The starting design is a 67-residue minibinder with two helices and a short C-terminal strand. It lies against a β-sheet of its target, an archaeal holo-[acyl-carrier-protein] synthase.

Target sequence: MSEWNIGVDIVEIARFQQLDYSSNKEFYKRVFTPNEIKYCLSFSSPAPHFAANFAGKEAVYKAVNMFCDVKLHKIEILRDTNGSPYVNMHLSHEETTTPLQVKVSLSHSLSYAIAFAVAHKPTKSASNPTKAEAVSSHGL

Starting design: MSEEELSDEEKLRELERLMEEAERRVKKILEGGASEENIEKVIELLMEFKEKVQKVLGFPVNLNIEV

A model of the two together, with the target as the first chain:
């Protein structure tokens, strides 16, 4: 049987309004990838977008943590040409032996961001197939 | 077709649909503000979402929620 997990996270936008990027660059660079920062800063009001991406990263982390140990900054959430979110997992060599399909849905309101994530690990023949197959999940 | 007979691909598509629906509904509630009442509505919606996900998968799941 294939393995599935779900993650959800809700984040207050005010947290990112209070931690503005220009005064807190080290925090942002520790949490967000350069491409995520570039994306969020392209908006006139970046805080809702940082909150949405943070919620997305947290939701993905919760969905995948039963399958692999991944740090938040290694979970990159970007938008395709249609504006739909997609997930890049920047795994180390060791971590790339875990074949995962990950999808995310996220948005924000005036005060909150919310994200949902699903992780799916196909089961080949055993409950722990991490060394049998690898899924490429390299970043940009 | 029973939910137990869905392929993994069909399950993934249905879960994606459920997540998008839940996201839109939560956004709409929160457009009305971050009142305690609206947060309670979001929690109820997330419980409904959990039940729908369990029906698609055919087994119980944990839903990790932090607010």

The binder's first helix runs across the sheet, from target Trp4 and His120, over Lys103 and Phe116, to Tyr112. Its second helix covers target Trp4, Ile6, Val8 and Phe116, while its strand makes a backbone hydrogen bond to target Val8 and passes close to Asp9 and Lys62.

All structures and binding outcomes here are computational estimates, and none has been measured. Each design makes substitutions in the best binder so far, the incumbent, and is compared with it.

L15E/I65A gives a poorer predicted binder. Binder Leu15 rests against target Trp4, while Ile65 only grazes target Val8 and Lys62. The variant cannot be placed reliably, so its contacts are unknown. A charge beside the tryptophan and a smaller strand side chain could each weaken hydrophobic packing.

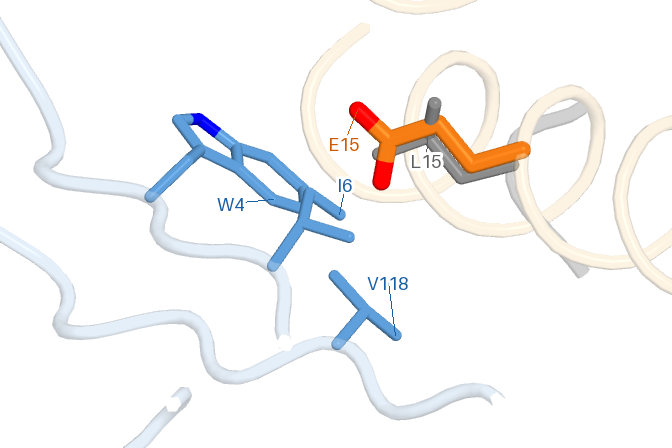
L15E, laid onto the earlier design's pose near target Trp4, Ile6 and Val118, with the old side chain gray, the new one orange and target residues blue. Here and below, any dashes link polar atoms that lie close in one sampled model; a bond that most other predictions lack is treated as absent in the text.

With L30V/E31T, predicted affinity falls. In the incumbent, Leu30 leans on target Tyr112 and Glu31 brushes target Ser109. No dependable pose emerges for the variant. Valine may be too short to reach the tyrosine, and both new residues are β-branched, which tends to suit a helix poorly.

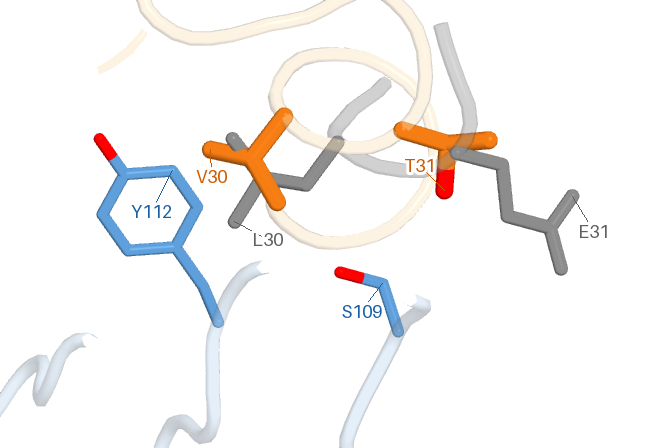
L30V/E31T with target Ser109 and Tyr112.

E16Y/E66K is computed to be unfavorable. It removes the binder glutamates that form salt bridges with target Lys103 and Lys62, respectively. The variant's placement is uncertain, but a lysine at binder position 66 would plausibly repel target Lys62.

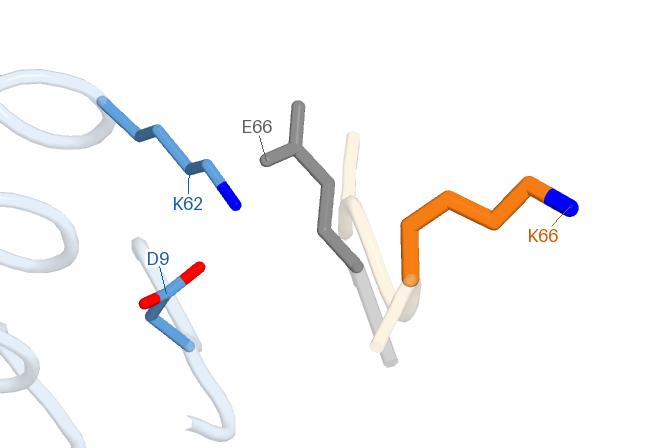
E66K with target Asp9 and Lys62.

L15I/E16F/E66S raises predicted affinity sharply and becomes the incumbent. Binder Ile15 keeps the contact with target Trp4 and adds Val118. Binder Phe16 lies against target Lys103, whose long aliphatic stem can support a ring even without a salt bridge.

Where binder Glu66 sat uncomfortably near the like charge of target Asp9, Ser66 hydrogen-bonds to both Asp9 and Lys62, and its backbone pairs with target Ile10. A small neutral hydroxyl seems well suited to lying between opposite charges, though the gain belongs to the three substitutions together.

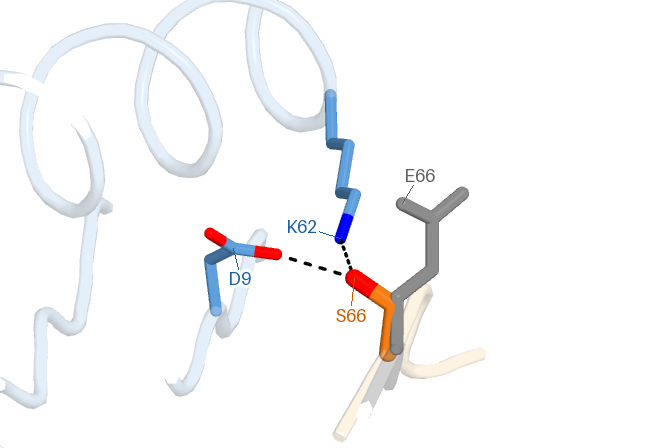
E66S with target Asp9 and Lys62.

M19F/S66N is a much poorer predicted binder, and the pose shifts. Binder Phe19 still covers target Phe116 and Val118, but gives up Ala117 and reaches Lys103 and Ser105. Binder Asn66 merely touches target Lys62, without serine's hydrogen bonds, and binder Asp8 leaves target Trp4 and His120. The larger side chains may be pushing the binder out of its seat.

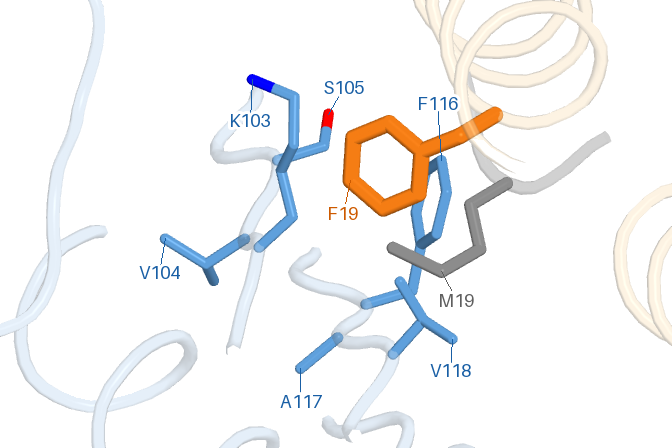
M19F with target Lys103, Ser105, Phe116, Ala117 and Val118.

Predicted affinity drops steeply with L12K/V53M/S66Y, which yields no trustworthy pose. The incumbent's Leu12 nestles among target Trp4, Gln101, Lys103 and Val118, a likely poor setting for another positive charge. Methionine may also crowd target Ile6, where binder Val53 rests, and tyrosine may be too bulky to reproduce the hydrogen bonds of binder Ser66.

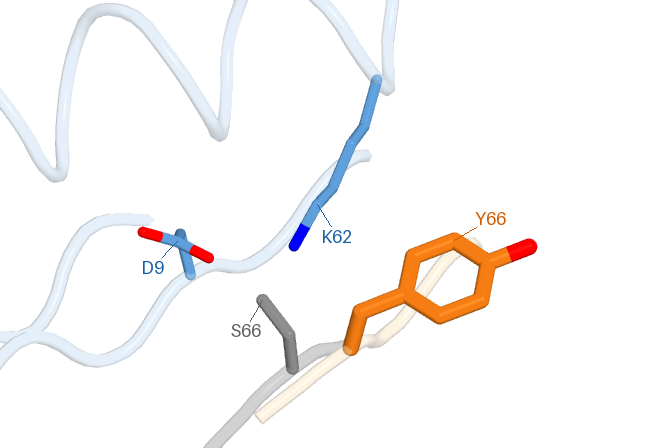
S66Y with target Asp9 and Lys62.

The computed effect of E9Q/E31R/L57I is unfavorable. Binder position 9 still skims target Gln101, position 57 still meets target Trp4, and position 31 loses only a faint touch on target Ser109. These small differences do not explain the result.

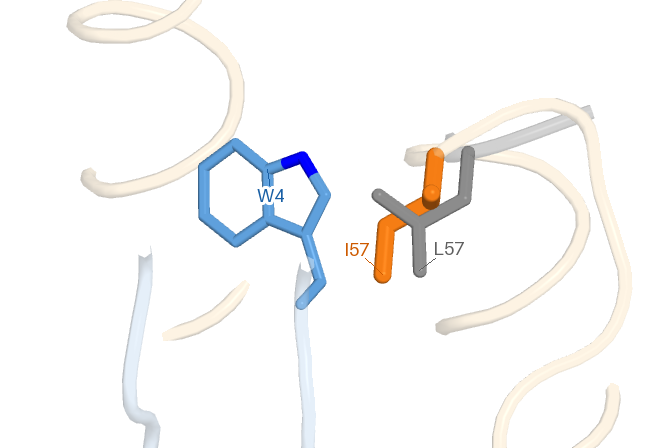
L57I with target Trp4.

L30E/V53S is computed to be strongly unfavorable. Binder Leu30 and Val53 cover target Tyr112 and Ile6, respectively, and the variant has no well-defined position on the target. Polar side chains are costly to strip of water, so they probably make poor partners for these largely nonpolar surfaces.

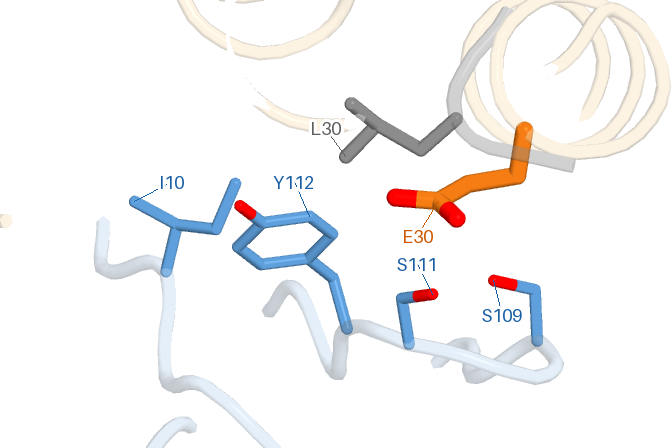
L30E with target Ile10, Ser109, Ser111 and Tyr112.

V67I makes a better predicted binder and is carried forward. The incumbent's terminal valine only just reaches target Ile10, whereas isoleucine settles against it. Because this substitution comes alone, the gain can be assigned to it, and the likely reason is that one extra carbon closes a gap between hydrophobic side chains.

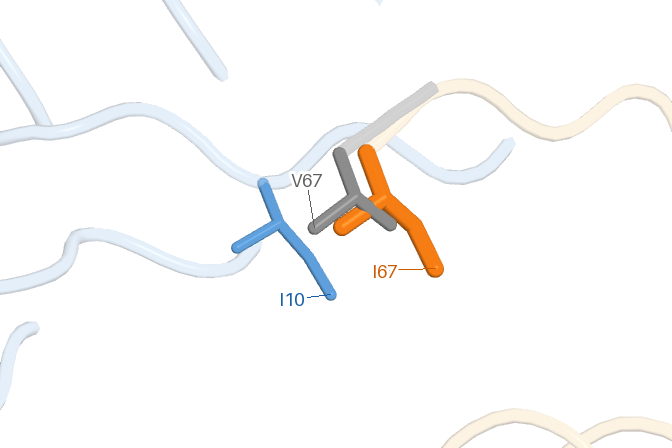
V67I with target Ile10.

For E23K/L63V, predicted affinity rises, and both substitutions are kept. Binder Glu23 hydrogen-bonds to target Ser107; Lys23 bonds to Ser105 instead and stretches along Ser105, Leu106, Ser107 and Phe116. Lysine's nonpolar stem and polar tip appear to match this mixed surface.

Binder Val63, a natural strand former, keeps target Ile6 but lets go of Val8. Nearby, binder Asn62 gains a backbone hydrogen bond to target Ile6, and binder Val61 meets target Trp4. Either substitution could account for the improvement.

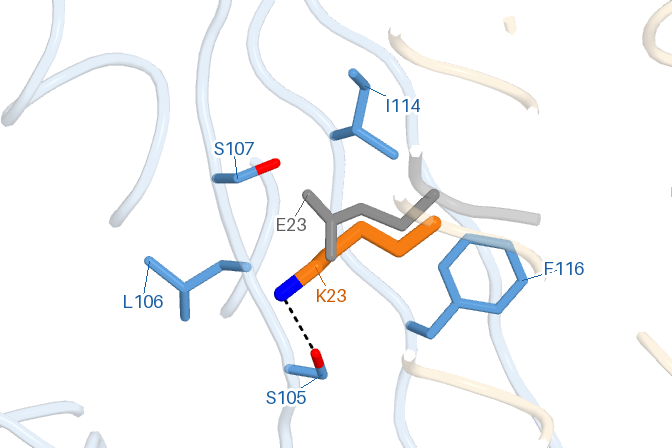
E23K with target Ser105, Leu106, Ser107, Ile114 and Phe116.

M19G/E20K lowers predicted affinity. Binder Met19 spans target Phe116, Ala117 and Val118, while glycine hardly touches even Phe116. Binder Lys20 moves onto that ring, giving up the hydrogen bond from Glu20 to target Ser105, and binder Ala22 and Lys23 lose contact with the ring. Glycine may loosen the helix, though the lost hydrogen bond could matter too.

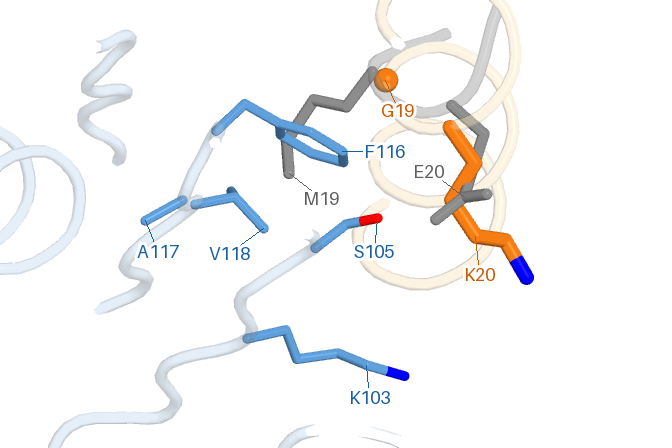
M19G/E20K with target Lys103, Ser105, Phe116, Ala117 and Val118.

E5V leaves predicted affinity essentially unchanged, and the incumbent stays. Binder position 5 lies in the N-terminal loop, where neither side chain makes a lasting contact with the target. A hydrophobic residue presumably adds little when it has no surface to cover.

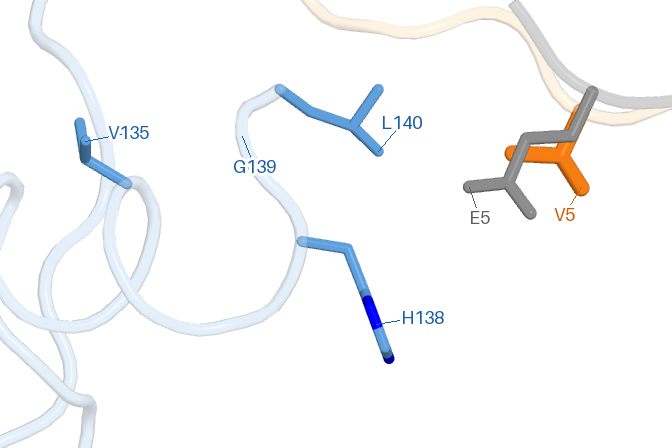
E5V with target Val135, His138, Gly139 and Leu140.

S66D produces a poorer predicted binder. Binder Asp66 gains a salt bridge with target Lys62 and keeps the backbone bond to Ile10. However, it loses the backbone bond to target Val8 and replaces a hydrogen bond to Asp9 with a close approach of negative charges. This lone substitution suggests that the salt bridge does not repay those costs, which recalls the predicament of the original glutamate.

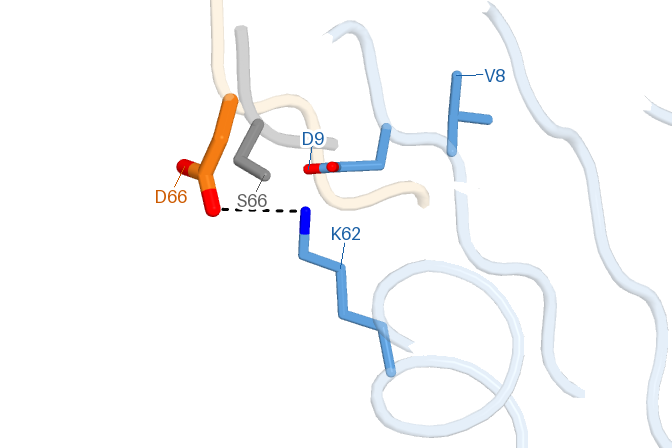
S66D with target Val8, Asp9 and Lys62.

A34G/N64S is computed to be favorable and takes over as the incumbent. Binder Gly34 has less contact with target Tyr112 than alanine does. Binder Ser64 retains the backbone pairing with target Ile6 and Val8 but drops asparagine's additional hydrogen bonds to Asn5 and Ile6.

Meanwhile, binder Asn62 picks up a bond to target Asn5, and binder Lys23 gains one to the backbone of target Leu106. The substituted positions themselves lose contacts, so the benefit may be indirect, perhaps from smaller residues letting their neighbors settle.

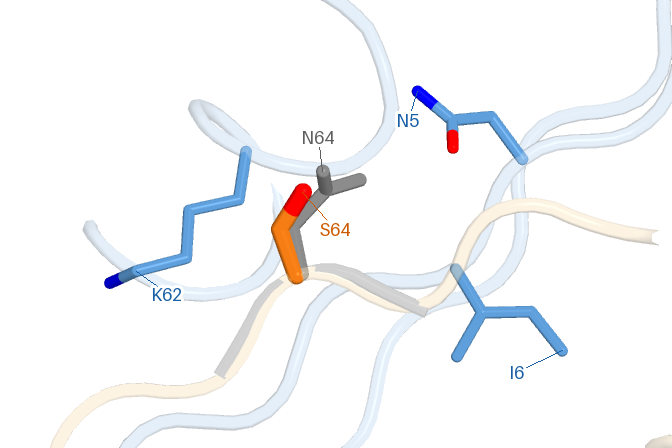
N64S with target Asn5, Ile6 and Lys62.

With K27L/F49M/I67Y, the design is a poorer predicted binder. Binder Leu27 keeps target Ile114 and finds Ser107, but loses the lysine's reach to His108 and Ser109. Binder Met49 holds target Phe116 without bridging to Ile6 as phenylalanine does, while binder Tyr67 still meets target Ile10. The lost coverage may outweigh gains elsewhere, but no single substitution can be blamed.

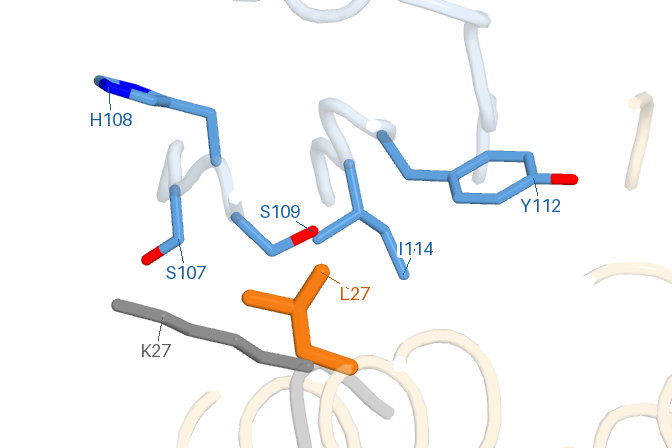
K27L with target Ser107, His108, Ser109 and Ile114.

Predicted affinity holds about level for L12F/M19A, which is not adopted. Binder Phe12 keeps leucine's partners and adds target His120, although binder Asp8 loses its hydrogen bond there. Binder Ala19 retains only target Phe116, while binder Phe16 spreads onto Val118. Added bulk may offset the smaller residue, so methionine at binder position 19 appears dispensable in this setting.

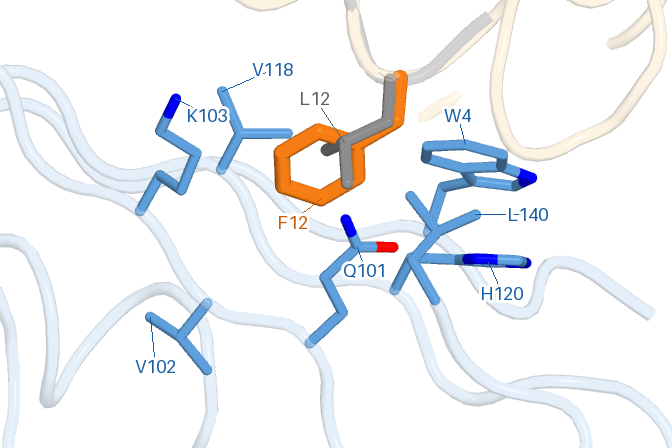
L12F with target Trp4, Gln101, Lys103, Val118 and His120.

F16D/L57F brings a large fall in predicted affinity. Binder Phe16 covers target Lys103, Val104 and Ser105, but aspartate makes no stable contact, even with a lysine nearby. Binder Leu12 also loses target Gln101 and Val118, and binder Ile15 loses Trp4. Binder Phe57 still touches that tryptophan. Removing the ring at position 16 probably loosens the first helix's grip, although crowding by the new ring could contribute.

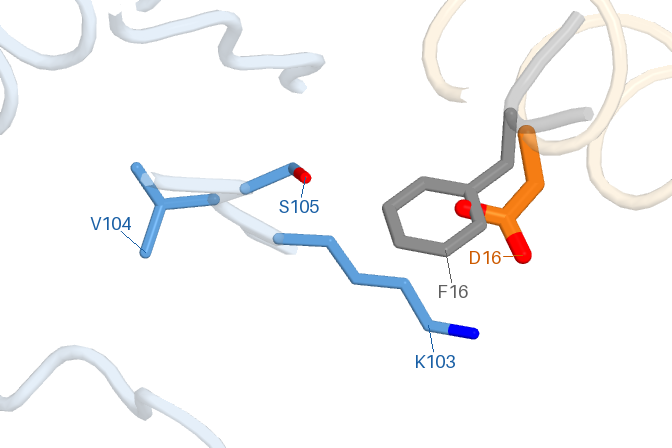
F16D with target Lys103, Val104 and Ser105.

The best design overall is therefore the one completed by A34G/N64S, carrying L15I/E16F/E23K/A34G/L63V/N64S/E66S/V67I relative to the start. It is a far better predicted binder than the starting design, and its interface is modelled with confidence.

Final design: MSEEELSDEEKLREIFRLMEEAKRRVKKILEGGGSEENIEKVIELLMEFKEKVQKVLGFPVNVSISI

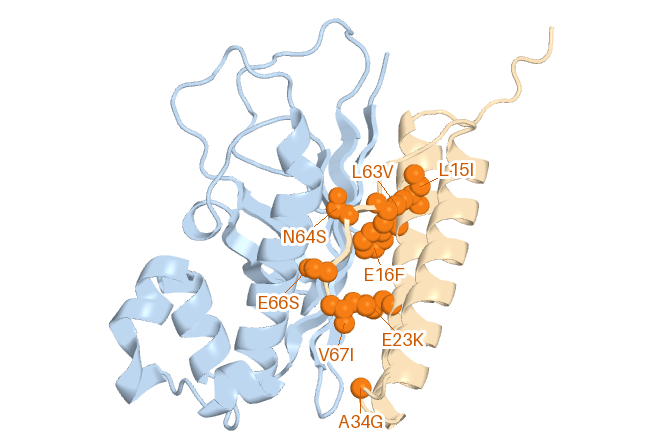
The whole final complex, with the target pale blue, the binder pale orange and side chains that differ from the start as orange spheres.

Against this target, the predictions favor broad hydrophobic coverage of the sheet. Binder Leu12, Ile15 and Leu57 surround target Trp4; Phe49 and Val53 cover target Ile6; Met19, Leu46 and Phe49 meet target Phe116; and Leu30 covers target Tyr112 and Ile114. The first helix also does well with an aromatic ring at position 16, over target Lys103, and long lysines at 23 and 27, along the more polar stretch from target Ser105 to Ser109. Most of these preferences are inferred from grouped substitutions or from contacts alone.

Along the edge of the sheet, the predictions favor backbone pairing of binder positions 62, 64 and 66 with target Ile6, Val8 and Ile10, with small serines at 64 and 66. The best-isolated preferences are isoleucine over valine at binder position 67, against target Ile10, and serine over aspartate at 66.

The features to avoid, judging by the designs that contain them, are charged or polar residues at binder positions 12, 15, 30 and 53, aspartate at 16, glycine or phenylalanine at 19, and charge or bulk at 66, beside target Asp9 and Lys62.